# Designing a minibinder against an IPT/TIG domain-containing protein

The target is an IPT/TIG domain-containing protein from unclassified Acidobacteriota.

Target sequence, possibly a single domain: MRLRLLLLTVTALLTASLTWGQASPRVTGVEPSSGKADSDVTVTGENLGKESVSNVFLSDDATDYKATVVEQTAAKVVAKVPKVKAGSYNVSIQVGNNIFIQPVRFTVQE

Starting minibinder: SEREEMLRNMRETMERAMRAQRRNGKKGRQYQVQPSEEVSQQELEGLLRYVLDKYNDDNYFFFLFFLFFFFFQ

Modelled complex:
């Protein structure tokens, strides 16, 4: 019962929002796609400026690891890879009190 | 195939977000997923159903509503 009600509610809200066309922060890619801790990575996307995005993270299943922002514009953020274990991470951005996990991955190398 | 890999990536991203929400959501932090532009509405609904069914999570309601803001970008 509750799942069906939630799905109906989501569907109704999606329909109502068709009139909202607004830009929101979005990551489209990273370059390079892999690198070592303390190396620079360029995160490309839309609306990534300081007025919208306050932090960039590399996220694993347990933790969001803050990357040190070196340069930030609406089209890109250059950040320093945090000192974390080698592995595959998702790029995440913080907008206000929300963490937006992007479907873009970065591999930290040993 | 390329589409299967994209959908798998989207599913894994959503699962990571759900696990993060369970771990850190009560600390005043809200986790959201930015869907890829290539994911159709029907595909997104299917992925969301799969993730919600797999994770019996008390925060799934907020997760559903947030995907709403990013689905129509």
């Amino acid at each position: 019962m509750r799942l069906r009600l939630l799905l109906l509610t989501v569907t109704a809200l999606l329909t109502a929002s068709l009139t909202w066309g607004q830009a929101s922060p979005r990551v489209t890619g990273v370059e390079p796609s892999s690198g070592k801790a303390d190396s620079d990575v360029t995160v490309t996307g839309e609306n990534l400026g300081k007025e919208s995005v306050s932090n960039v993270f590399l996220s694993d299943d347990a933790t969001d690891y803050k990357a040190t922002v070196v340069e930030q514009t609406a089209a890109k953020v250059v950040a320093k890879v945090p000192k974390v274990k080698a592995g595959s991470y998702n790029v995440s951005i913080q907008v206000g009190n929300n963490i937006f996990i992007q479907p873009v991955r970065f591999t930290v190398q040993e | 195939s390329e589409r299967e890999e994209m959908l798998r990536n989207m599913r894994e991203t959503m699962e990571r977000a759900m696990r993060a929400q369970r771990r850190n959501g009560k600390k005043g932090r809200q986790y959201q997923v930015q869907p890829s532009e290539e994911v159709s509405q029907q595909e997104l609904e299917g992925l969301l159903r799969y993730v919600l069914d797999k994770y019996n999570d008390d925060n799934y309601f907020f997760f559903l509503f947030f995907l709403f803001f990013f689905f129509f970008q």

All structures here, and all verdicts on whether a substitution strengthens, weakens or maintains binding, are computed rather than measured.

## Helix 3 and the loop after the strand

The starting design serves as the reference, and the first variant puts methionine in place of its Leu64, a helix 3 residue resting against target Val10. Predicted binding is essentially unchanged, so the substitution is set aside. Met64 finds no lasting partner, which suggests that the leucine contact contributes little.

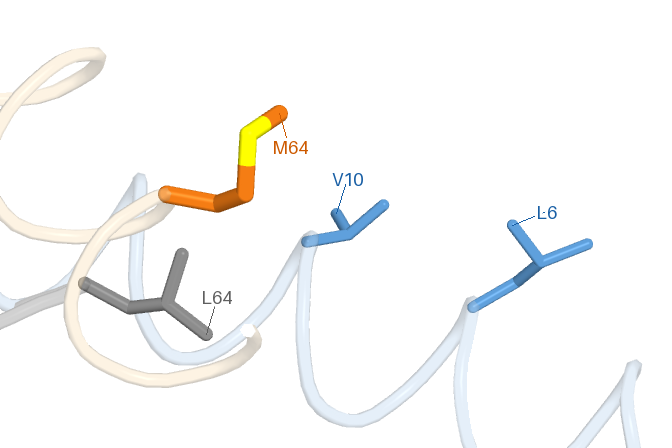
Methionine in place of Leu64 near target Leu6 and Val10, with the old side chain gray, the new one orange and target residues blue. In every panel, a dashed line is a polar contact in that particular model; the text goes by what most predictions agree on, which may be fewer bonds.

The next variant has leucine in place of Glu37 and tryptophan in place of both Phe65 and Phe66. Binder Glu37 forms a salt bridge with target Arg26 but lies near the like charge of target Glu46; neither phenylalanine makes steady contact. The variant is predicted to bind about as tightly as the reference, which stays. In a shifted pose, Leu37 still lies against target Arg26 and the tryptophans remain unengaged. Relief from repulsion may offset the lost salt bridge.

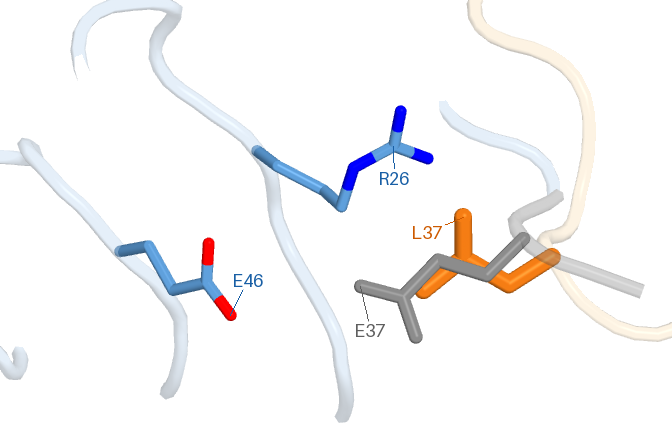
Leucine in place of Glu37, with target Arg26 and Glu46.

Leucine in place of Glu37 now comes with isoleucine in place of Leu64 and leucine in place of Phe72. The original residues touch target Arg26, Val10 and Leu18, respectively. Again predicted binding holds level, and the reference stands. The binder shifts and neither new helix 3 residue keeps a steady contact, so these hydrophobic contacts appear dispensable.

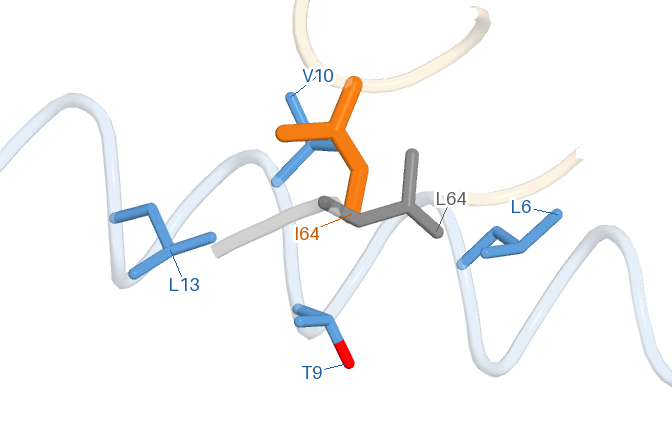
Isoleucine in place of Leu64, with target Leu6, Thr9, Val10 and Leu13.

## The polar face of helix 1

Another variant combines arginine in place of Glu12, isoleucine in place of Arg16 and valine in place of Phe71, which has no stable partner. Binder Glu12 pairs with target Arg105, while binder Arg16 forms a salt bridge with target Asp61, touches target Asp60 and hydrogen-bonds to the target's Asn90 and Ser59 backbone. Binding is predicted to be comparable, and nothing is carried forward. In the altered pose, Arg12 lies against target Arg105 despite their like charges, and Ile16 touches only target Asp60. The original salt bridges therefore seem replaceable.

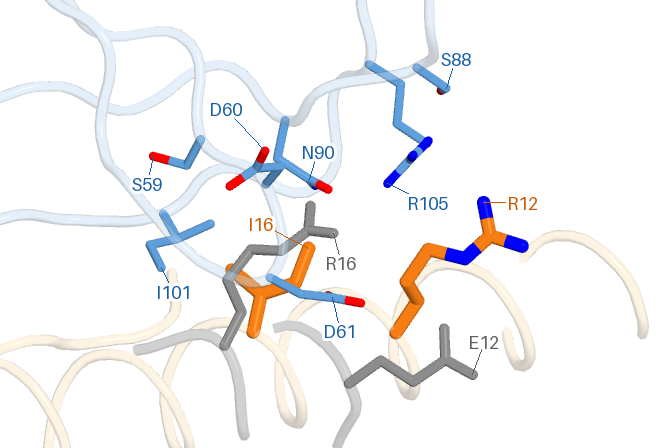
Isoleucine in place of Arg16 and arginine in place of Glu12, with target Asp60, Asp61, Asn90 and Arg105.

Tyrosine in place of Asn9 is tested with tyrosine in place of Phe72 and aspartate in place of Gln73. Binder Asn9 hydrogen-bonds to the target's Arg105 and Pro103 backbone, Phe72 meets target Leu18, and Gln73 grazes target Arg26. This variant is predicted to bind more weakly and is dropped. It cannot be placed reliably on the target. A ring may be too bulky at position 9, although the other substitutions could be responsible.

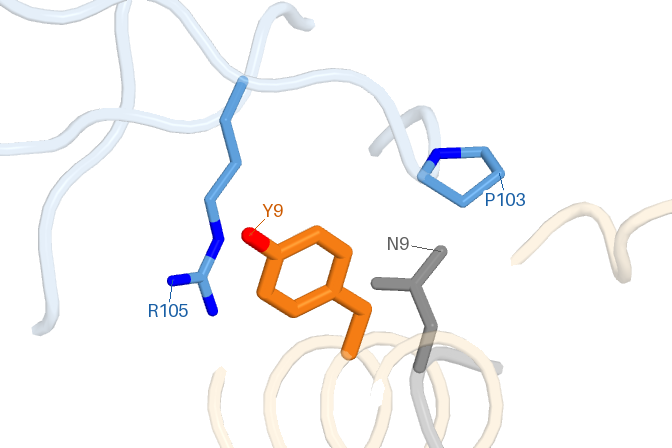
Tyrosine in place of Asn9, with target Pro103 and Arg105.

Next comes tyrosine in place of Arg16, with glutamine in place of both Glu43 and Leu44 in helix 2. Of these, only Arg16 consistently engages the target, around its Asp61 and Asn90. The combination is predicted to bind much more weakly, so the reference remains. No dependable pose emerges. Since isoleucine is tolerated at position 16, tyrosine's bulk or a fold disturbed by losing Leu44 is a likelier cause than the missing arginine.

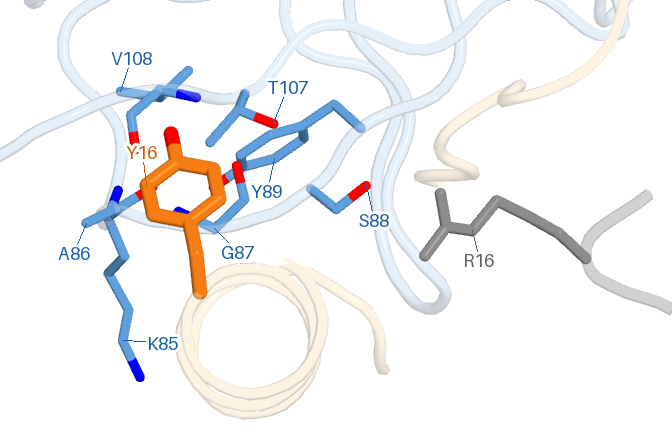
Tyrosine in place of Arg16, overlaid on the reference pose near target Gly87, Ser88 and Tyr89.

## The paired strand

Arginine in place of Tyr31 alters a binder strand residue that hydrogen-bonds to target Asp64 and covers target Ile99 and Ile101. With this substitution alone, the binder is predicted to bind far more weakly, and tyrosine is retained. The variant's placement is uncertain. Arginine could in principle pair with the aspartate, but it probably cannot replace an aromatic ring over the isoleucines.

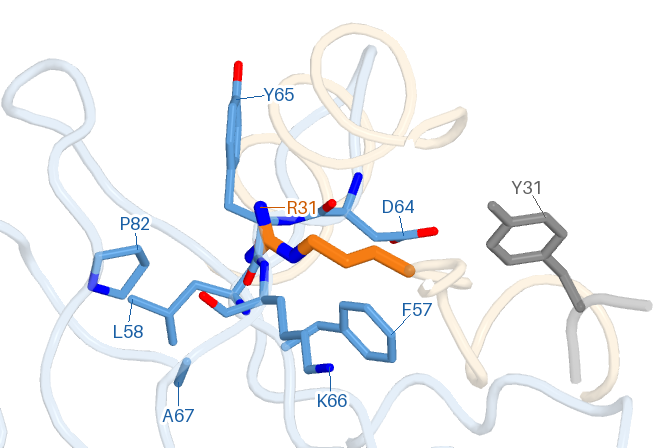
Arginine in place of Tyr31, overlaid on the reference pose near target Phe57, Asp64 and Tyr65.

Serine in place of Gln32 shortens a side chain that hydrogen-bonds to target Asn98 and leans on target Phe100. The prediction is for similar binding, leaving the reference unchanged. Although the pose moves and the side-chain bond disappears, Ser32 keeps the Phe100 contact and the backbone hydrogen bonds to target Ile99 and Ile101. Backbone pairing seems to matter most here.

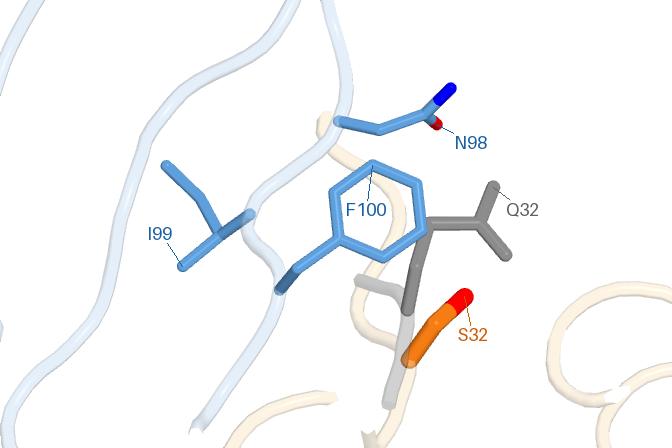
Serine in place of Gln32, with target Asn98, Ile99 and Phe100.

A broader variant has serine in place of Gln30, valine in place of Gln32 and methionine in place of Gln34. These glutamines pair with the target backbone between Asn97 and Ile101, and Gln34 also touches target Arg26 and Gln102. It is predicted to bind about equally well and is not adopted. Ser30 and Val32 preserve their pairing in a shifted pose, while Met34 trades its former contacts for target Phe100. New packing, including binder Met10 against target Pro103, may compensate.

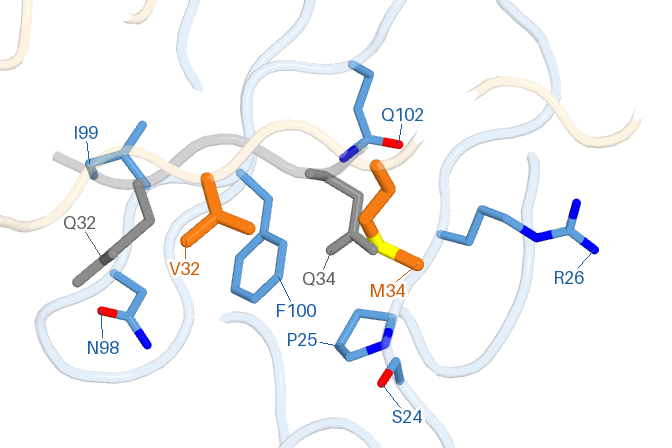
Methionine in place of Gln34 and valine in place of Gln32, with target Arg26, Asn98, Phe100 and Gln102.

## Helix 1 and the target's Asp60–Thr63 loop

Valine in place of Ala17 accompanies tyrosine in place of Arg23 and methionine in place of Phe66. Binder Ala17 sits against target Ile101, Arg23 touches target Ala62 and hydrogen-bonds to the backbone of target Asp61, and Phe66 lacks a steady partner. Predicted to bind much more weakly, this variant is discarded. Without a trustworthy pose, contacts cannot explain why; crowding at position 17 and a poor fit at position 23 are both plausible.

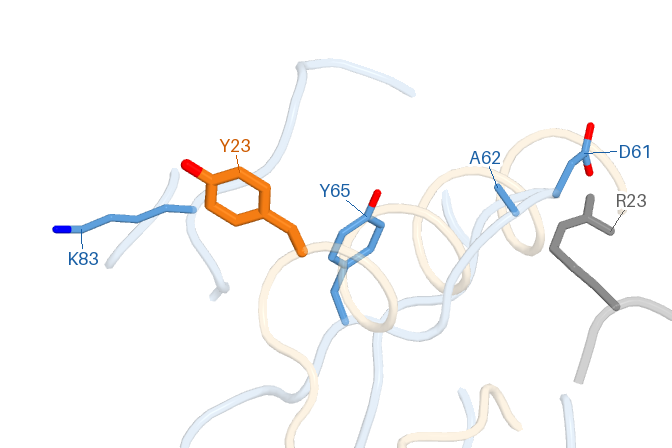
Tyrosine in place of Arg23, overlaid on the reference pose near target Asp61, Ala62 and Tyr65.

Leucine in place of Ala20 enlarges a helix 1 residue that has no sustained contact with the target. The variant is predicted to bind far more tightly and becomes the reference. The binder settles differently, with Leu20 against target Asp61, Ala62 and Thr63. The longer nonpolar side chain probably fills space that alanine leaves open, since even a polar loop offers carbon surfaces for packing.

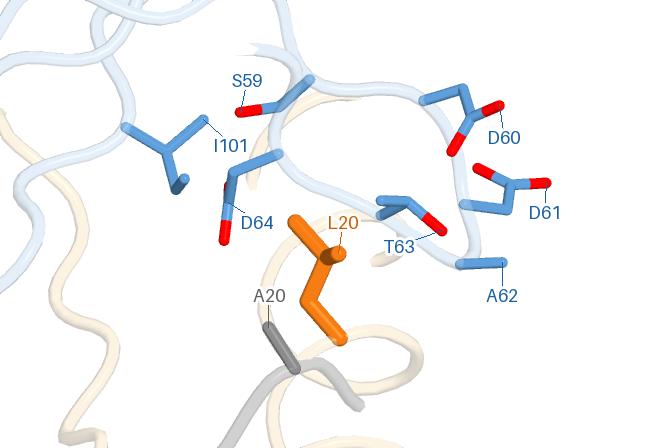
Leucine in place of Ala20, with target Asp61, Ala62 and Thr63.

On this background, leucine in place of Arg19 replaces a side chain that lies against target Asp61 and forms a salt bridge with it. Predicted binding hardly changes, and arginine stays. Leu19 preserves the packing in an adjusted pose, suggesting that the charge adds little.

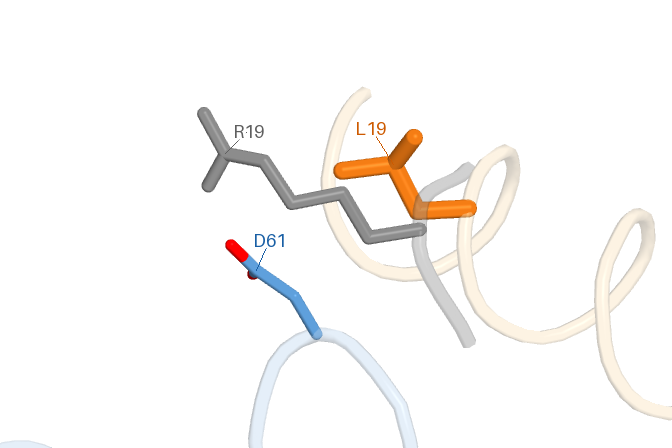
Leucine in place of Arg19, beside target Asp61.

Aspartate in place of Arg16 is combined with lysine in place of Arg29 and asparagine in place of Gln30. In the reference, Arg16 bonds to the target's Ser59, Asp61, Ser88 and Asn90; Arg29 pairs with target Asp64 and touches target Ile99; and Gln30 meets target Asn98 and Ile99. The result is predicted to bind more weakly and is not kept. Asp16 loses the arginine's bonds and faces the like charge of target Asp61, while binder Asn9 and Glu12 lose their links to target Arg105. Lys29 keeps only its salt bridge, and Asn30 preserves the glutamine's contacts. Repulsion at the acidic loop is a likely cause, though it is not tested alone.

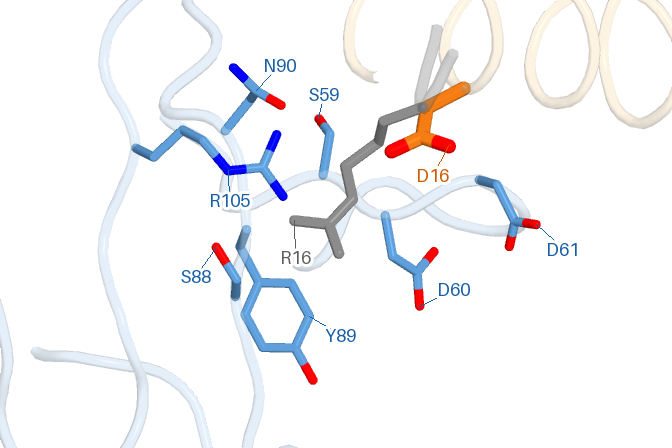
Aspartate in place of Arg16, with target Ser59, Asp60, Asp61 and Asn90.

## Helix 3 and the surface around target Pro103

Proline in place of Tyr60 changes a helix 3 residue with no regular target partner. The binder is predicted to bind about as tightly as before, so the reference holds. The pose shifts, but Pro60 is likewise unengaged. Proline often disrupts helices, yet any distortion here seems to matter little.

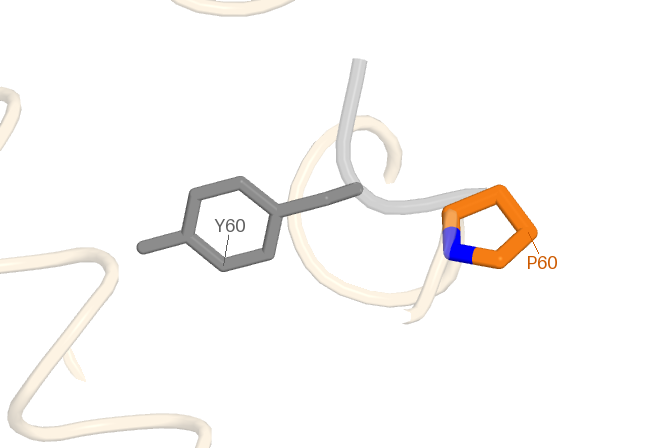
Proline in place of Tyr60, with the reference binder overlaid on the variant's pose and no target residue near enough to draw.

Another combination puts aspartate in place of Ser36, proline in place of Glu37 and lysine in place of Phe65. Binder Ser36 only brushes target Pro103, Glu37 pairs with target Arg26, and Phe65 makes no persistent contact. This variant is predicted to bind more tightly and takes over as the reference. Asp36 now rests on target Pro103, Pro37 scarcely reaches target Arg26, and Lys65 stays unengaged; binder Gln32 loses its hydrogen bond to target Asn98. Closer packing, a stiffer loop or a more polar helix 3 could each help, and their effects cannot be separated.

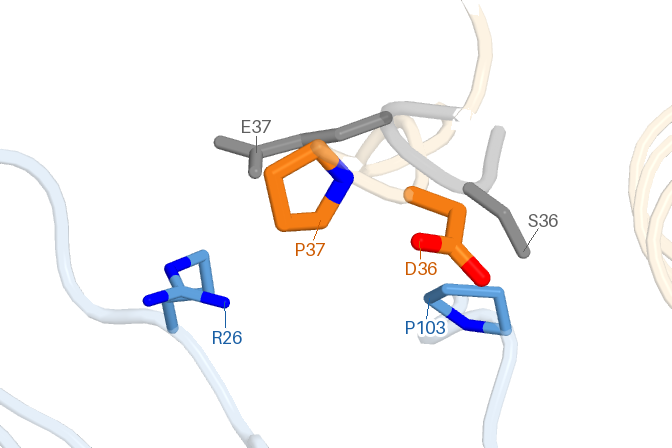
Proline in place of Glu37 and aspartate in place of Ser36, with target Arg26 and Pro103.

Valine in place of Asn9 is then joined by leucine in place of Arg19 and lysine in place of Gln41. Binder Asn9 hydrogen-bonds to target Pro103 and Arg105, Arg19 pairs with target Asp61, and Gln41 has no settled partner. No appreciable change in binding is predicted, and the reference is retained. Val9 touches target Pro103, Leu19 touches target Asp61, and Lys41 remains free. Compact nonpolar packing apparently can stand in for the hydrogen bonds at position 9.

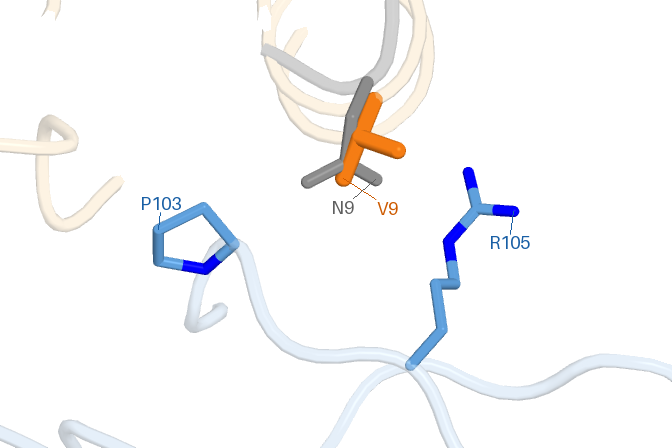
Valine in place of Asn9, with target Pro103 and Arg105.

## The interface as a whole

The best design carries Leu20, Asp36, Pro37 and Lys65, and is predicted to bind far more tightly than the starting minibinder.

Its sequence: SEREEMLRNMRETMERAMRLQRRNGKKGRQYQVQPDPEVSQQELEGLLRYVLDKYNDDNYFFFLKFLFFFFFQ

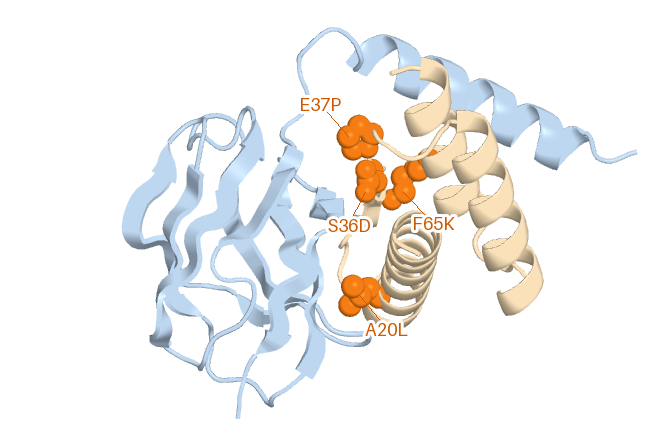
The final complex, with the target pale blue, the binder pale orange and the substituted side chains as orange spheres.

The predictions favor a binder whose strand pairs with the backbone of target Ile99 and Ile101 while helix 1 covers the target's Asp60–Thr63 loop. The clearest side-chain preferences are tyrosine at binder position 31, offering a ring to those isoleucines and a hydrogen bond to target Asp64, and leucine at position 20, large enough to reach the loop. Aspartate at 36, proline at 37 and lysine at 65 are favored as a set.

Binder positions 30 and 32 accept smaller side chains with backbone pairing intact, positions 9, 16 and 19 tolerate aliphatic ones, and the helix 3 contacts tested seem minor. The predictions argue against arginine at 31. On the less certain evidence of combined substitutions, they also discourage negative charge at 16, tyrosine at 9, 16 or 23, and added bulk at 17.